Scientist: This site on an ABM domain-containing protein from Glomerellales mixes greasy helix and strand surfaces with charged side chains. How does a nanobody cover the former while accommodating the latter?

The target: MGTDQIDLVAIITPKKGQTERFLSLFAACAAHAEKSEPGTLRYRIHRGKRDETSGAEELVVCETYENAAALQTHLAGAHVKAMVGEIEAGTLTENVKVIHVTPGAGYERARF

The starting nanobody, numbered sequentially rather than by an antibody scheme: EVQLVESGGGLVQAGGSLRLSCVASGIKRPRIILAWYRQPPGNERDWVATINLSVTAYADSVKGRFTVSRDNAKNTLYLQMNSLEPEDTATYYCWDYTSEIWGQGTLVTVSS

Predicted complex (target, then binder):
Amino acid sequence: MGTDQIDLVAIITPKKGQTERFLSLFAACAAHAEKSEPGTLRYRIHRGKRDETSGAEELVVCETYENAAALQTHLAGAHVKAMVGEIEAGTLTENVKVIHVTPGAGYERARF
Amino acid sequence: EVQLVESGGGLVQAGGSLRLSCVASGIKRPRIILAWYRQPPGNERDWVATINLSVTAYADSVKGRFTVSRDNAKNTLYLQMNSLEPEDTATYYCWDYTSEIWGQGTLVTVSS
Repeated sequence: MGTDQIDLVAIITPKKGQTERFLSLFAACAAHAEKSEPGTLRYRIHRGKRDETSGAEELVVCETYENAAALQTHLAGAHVKAMVGEIEAGTLTENVKVIHVTPGAGYERARF
Repeated sequence: EVQLVESGGGLVQAGGSLRLSCVASGIKRPRIILAWYRQPPGNERDWVATINLSVTAYADSVKGRFTVSRDNAKNTLYLQMNSLEPEDTATYYCWDYTSEIWGQGTLVTVSS
């Protein structure tokens, strides 16, 4: 059982004009994770469609870590630290939400 | 310019509880990631717990006994420590992920 697994969903609202920069910073984190972080089991970002009423654009990040130690390894990465620093400076994002998720319902088909 | 000040340490009997606080100053925006570390006498600093916005993670040795939380209005990070054991004796440090600034520490001594 994956009871130690940590599944996160992040919802990111980038500042106007900052979507491509956020994607670029995320891509650097993902490249490092794919090469060097075997405990980072899933690390993907999806672009939401722009809300025509509000003009808001959201990005959705799905992260899975095999345990807390794997998450700590991921956070130690220089690219992750740089991205978080820009978020804290208020230059990159309007809002960030991170949700710890657990299975609710549904299925996933196996692939080869 | 980020400053962290811990408080709440002291002497407690095994099985007891303590609540540590860490007040952050010199910040313009709430921190995204904060952590607690501890340094047992004669040993290196060990990770205890991390809070990423609302998402928490814990070292195996404290899971189920310690709870990290935060109050962003007060720029304060908390560590609730229950069911304390002599092995929890250490100087406890607050750590700001982005700046990598440490607090000065607060000593917790758990007597048997």

Colleague: At the start, CDR1 and CDR3 meet the target helix carrying K81, V84 and E88, while CDR2 lies against target strand residues L8, V96 and V98. All structures and binding outcomes here are computational estimates, not measurements.

Scientist: What does T98→V + E100→D do in CDR3?

Colleague: It is predicted to improve binding and becomes the baseline. Valine trades a hydrogen bond to target E88 for packing across V84, G85 and E88, while aspartate loses the salt bridge to target K81. The added nonpolar contact may outweigh both losses.

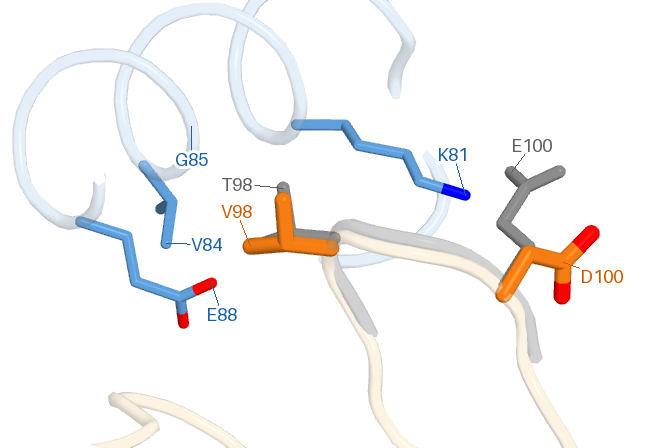
T98→V + E100→D beside target K81, V84, G85 and E88, with old side chains gray, new ones orange and target residues blue. The close-ups each come from a single predicted structure, whose polar contacts are dashed; only those that persist from model to model count as bonds in the text.

Scientist: And R29→N + P30→D + I33→F in CDR1?

Colleague: That mutant is a far poorer predicted binder. Binder R29 had hydrogen-bonded to target E88's backbone, and I33 rested on target V84. No reliable pose emerges, so the cause is unclear.

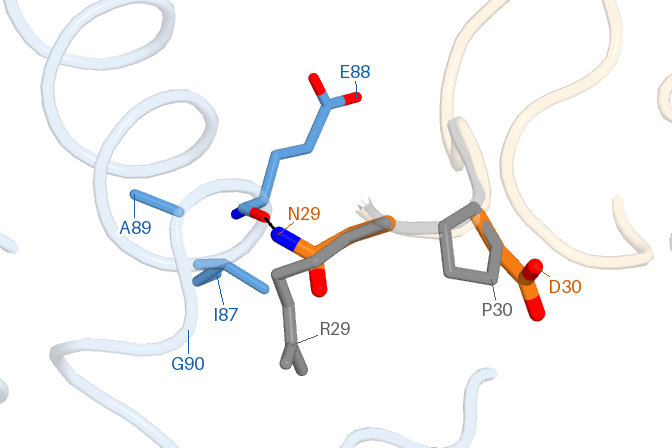
R29→N + P30→D near target E88, A89 and G90.

Scientist: How about P30→G + I32→Q + V98→Q?

Colleague: It underperforms badly in silico, again without a trustworthy pose. Glutamines replace two nonpolar side chains that covered target V84, a plausible cost, though glycine may also loosen the loop.

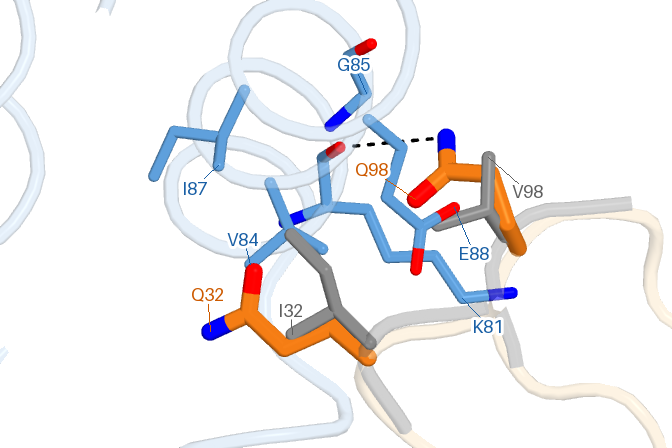
I32→Q + V98→Q near target V84, G85, I87 and E88.

Scientist: What about I32→W + L53→I?

Colleague: This is expected to hurt greatly. Tryptophan keeps isoleucine's contacts and reaches target V96, but CDR2 position 53 lets go of that residue, and binder S54 loses its hydrogen bond to target V98's backbone. Either mutation could be responsible.

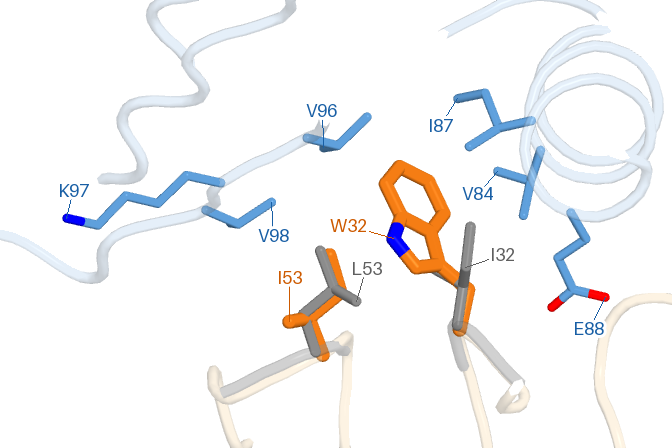
I32→W + L53→I near target V84, I87, V96 and V98.

Scientist: And L53→S alone?

Colleague: It is predicted to impair binding severely. Leucine spans target V96 and V98, whereas serine touches only V98. Isoleucine shared that loss, suggesting that leucine's shape matters as well as its greasiness.

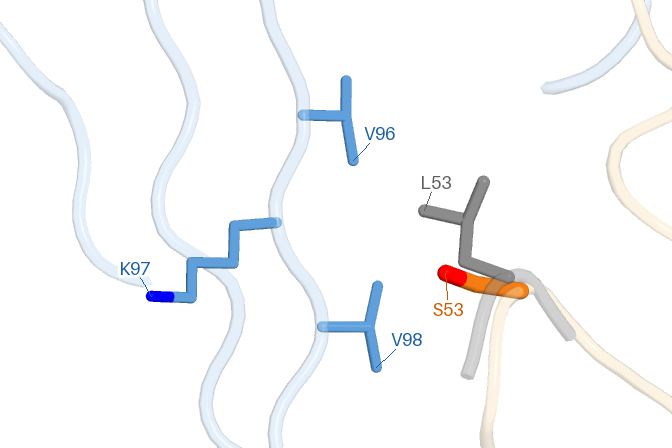
L53→S beside target V96 and V98.

Scientist: Binder D96 sits near the like charge of target E88. What happens with P30→F + D96→Y?

Colleague: The pair is a much poorer predicted binder. Tyrosine replaces the repulsion with a hydrogen bond and packing, while position 30 remains peripheral. Binder Y97 loses a backbone hydrogen bond to target K81, but the contacts hardly explain so large a drop.

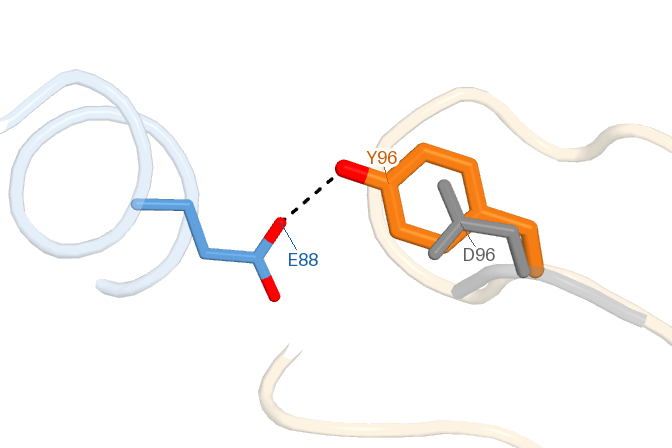
D96→Y beside target E88.

Scientist: What does V55→Y do in CDR2?

Colleague: It underperforms in silico. The ring retains target L8 and H100 and gains I6, but gives up V98 and I99. Valine probably fits this strand surface more closely.

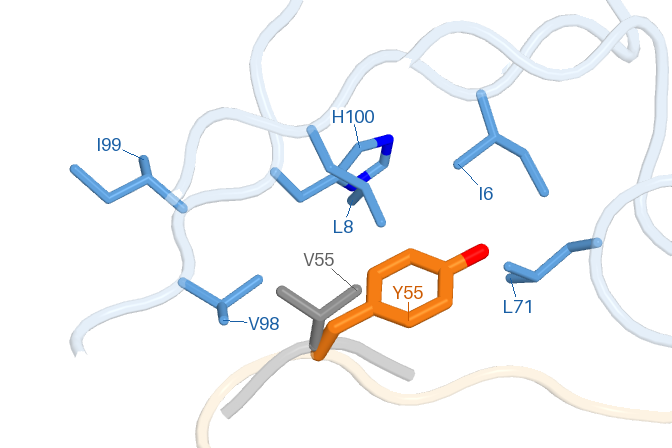
V55→Y among target I6, L8, V98, I99 and H100.

Scientist: And R31→K + A57→V + D100→E?

Colleague: Together they are expected to help, and this mutant becomes the baseline. Lysine keeps the salt bridge to target E88, and restoring glutamate recovers the one to K81. Where alanine only grazed target L71, valine packs against I6, A68 and L71. Their individual contributions are unresolved.

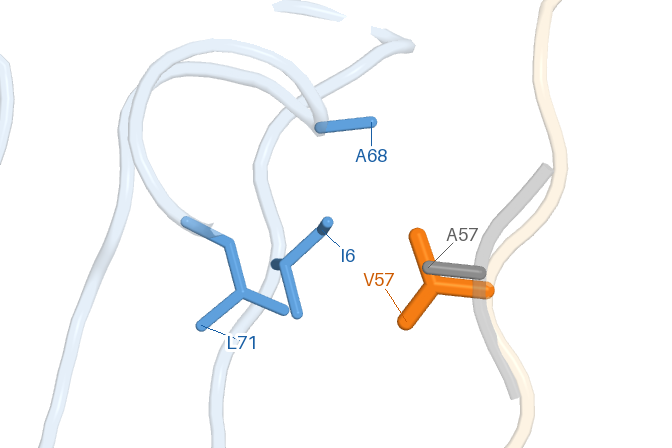
A57→V beside target I6, A68 and L71.

Scientist: How does V98→N fare in CDR3?

Colleague: Predicted binding is about the same, so valine stays. Asparagine gives up target V84 and G85 but hydrogen-bonds to E88, apparently an even trade.

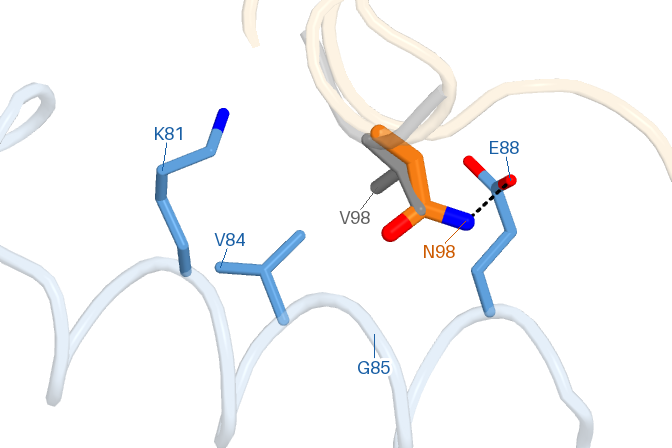
V98→N near target V84, G85 and E88.

Scientist: And R29→F?

Colleague: It makes little difference in silico, and arginine stays. Phenylalanine loses the hydrogen bond to target E88's backbone but packs along E88, A89 and G90, so positive charge seems dispensable here.

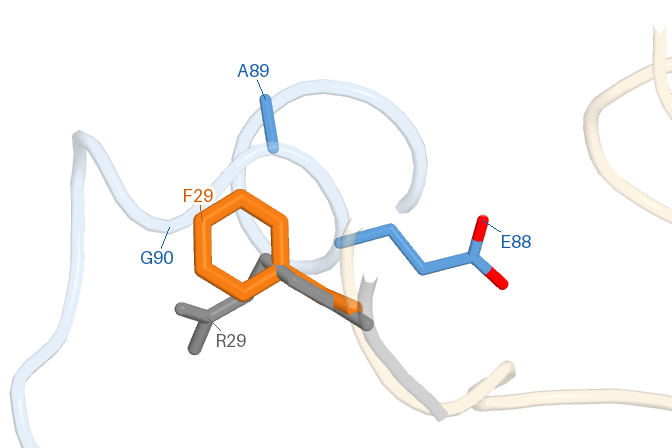
R29→F beside target E88, A89 and G90.

Scientist: What about I33→S?

Colleague: It is predicted to leave binding essentially unchanged and isn't kept. Packing on target V84 disappears, but binder N52 settles against target L75 and framework Y37 hydrogen-bonds to target Q72, perhaps compensating.

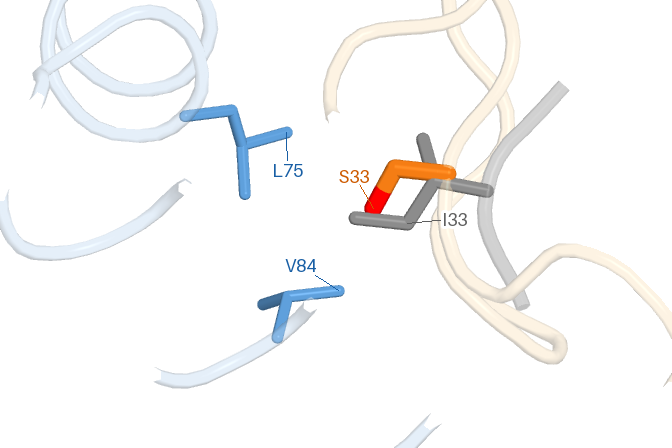
I33→S near target L75 and V84.

Scientist: What does N52→L do in CDR2?

Colleague: It outperforms the baseline in silico and takes its place. Asparagine had only brushed target V98; leucine packs against target L75, as binder I33 now does too. Binder Y37 gains a hydrogen bond to target Q72, while V57 loses target I6 and A68. Covering L75 with hydrocarbon likely supplies the gain.

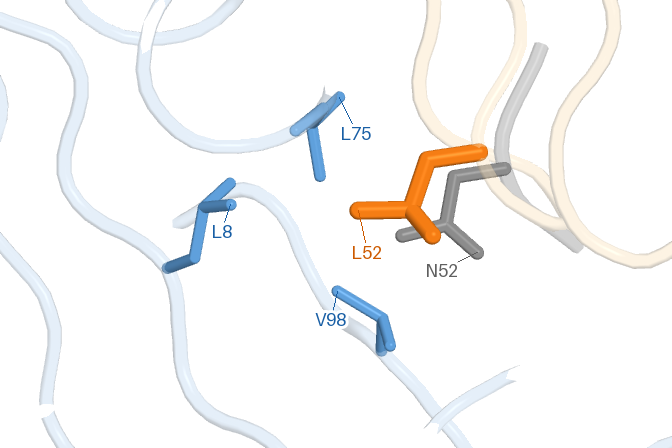
N52→L near target L8, L75 and V98.

Scientist: And S54→Q + E100→T?

Colleague: No real change in binding is expected, and neither is kept. Serine was by now barely in contact, and glutamine finds no lasting partner. Threonine still packs on target K81 without the salt bridge, which therefore looks optional.

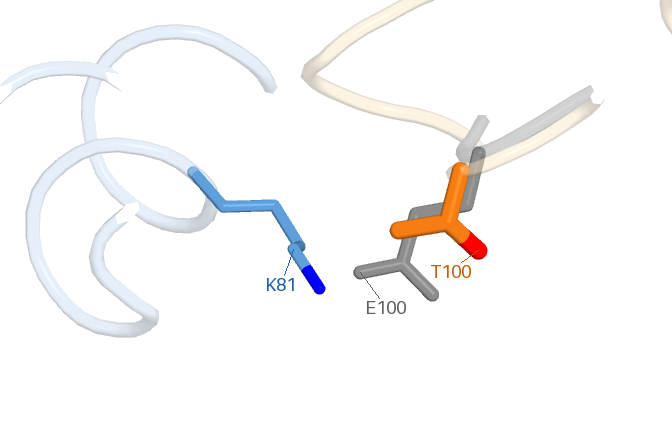
E100→T beside target K81.

Scientist: How about V55→H + V98→Y?

Colleague: That combination is predicted to impair binding. Histidine hydrogen-bonds to target V98's backbone but abandons L8 and H100, while tyrosine shifts from target V84 and E88 toward K81. Lost nonpolar packing at either position could be the cost.

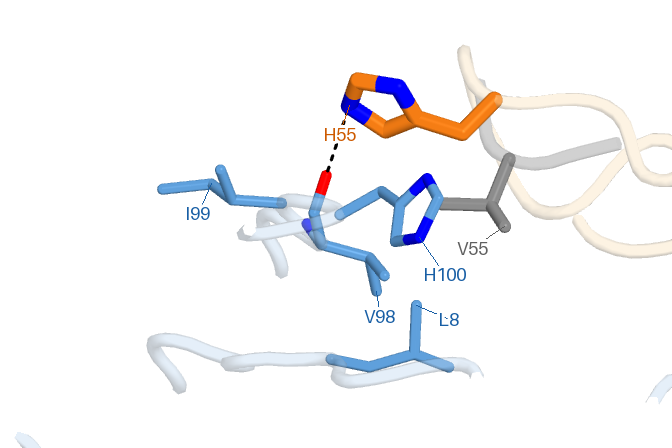
V55→H near target L8, V98, I99 and H100.

Scientist: What happens with I32→W + V55→F + V57→F?

Colleague: The mutant ties with the baseline in silico and isn't adopted. Tryptophan adds target V96 as binder L53 releases it. Binder F55 loses target V98 and I99, but F57 spreads over target A68, L71, Q72 and L75, possibly offsetting that. Tryptophan's tolerance here casts suspicion on L53→I in the earlier pair.

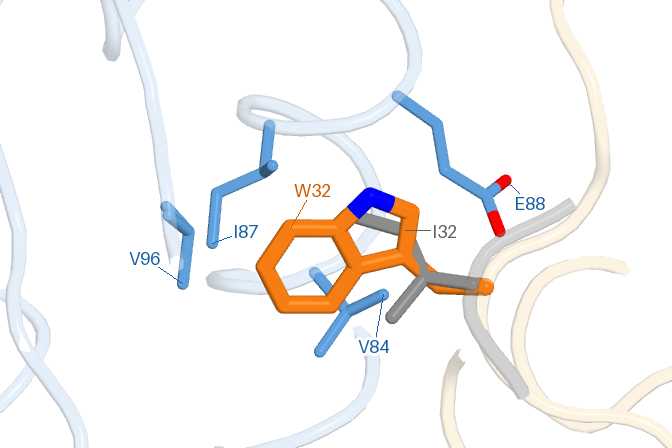
I32→W near target V84, I87, E88 and V96.

Scientist: And K31→E + Y58→L?

Colleague: It is a poorer predicted binder. Position 58 scarcely reaches target A68 with either side chain, whereas glutamate at 31 removes the salt bridge to target E88. Charge reversal is the likelier cause.

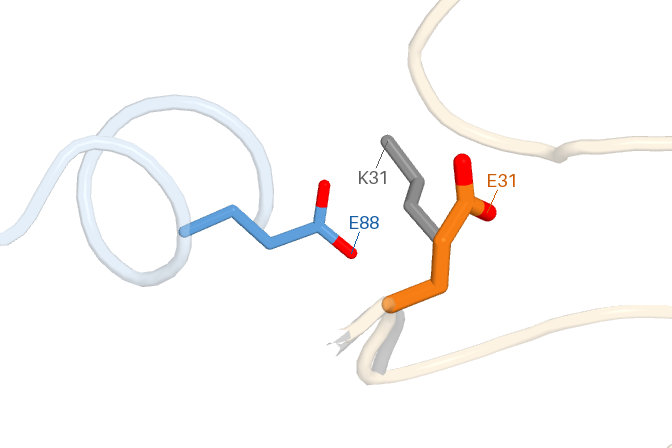
K31→E beside target E88.

Scientist: What about I32→V + S54→N + Y58→I?

Colleague: Predicted binding holds level, and the baseline stands. Valine loses target I87 but keeps the V84 packing and the backbone hydrogen bond to E88. Positions 54 and 58 contribute little contact before or after.

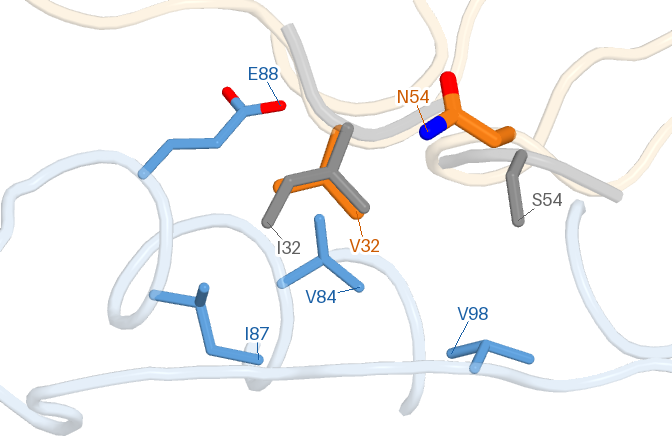
I32→V + S54→N near target V84, I87, E88 and V98.

Scientist: Which design comes out best overall?

Colleague: The one carrying R31→K + N52→L + A57→V + T98→V, with E100 back as it began. It is a far better predicted binder than the start, with a confidently modelled interface.

Its sequence: EVQLVESGGGLVQAGGSLRLSCVASGIKRPKIILAWYRQPPGNERDWVATILLSVTVYADSVKGRFTVSRDNAKNTLYLQMNSLEPEDTATYYCWDYVSEIWGQGTLVTVSS

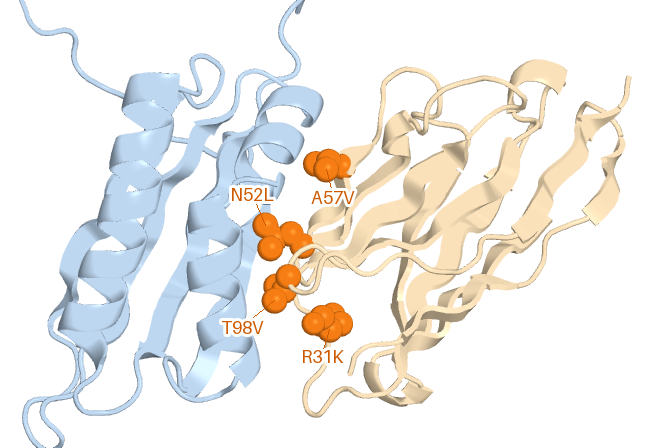
The final complex, target pale blue and binder pale orange, with side chains that differ from the start as orange spheres.

Scientist: So what does this target want from a binder?

Colleague: The predictions favor nonpolar coverage by well-fitting side chains. In CDR2, that means leucine at 53 across target V96 and V98, leucine at 52 on target L75, and valines at 55 and 57 on the strands and neighboring helix. Binder position 32 suits a hydrophobe over target V84, and 31 a positive charge facing target E88. Binder Y97 and framework Y37, W47 and T50 hydrogen-bond to target Q72, though none was varied.

Binder position 98 accepts valine or asparagine, and 29, 33, 54 and 100 show some latitude. The predictions argue against serine at 53 and tyrosine at 55 and, less certainly because other mutations accompanied them, isoleucine at 53, an acid at 31 and replacing P30.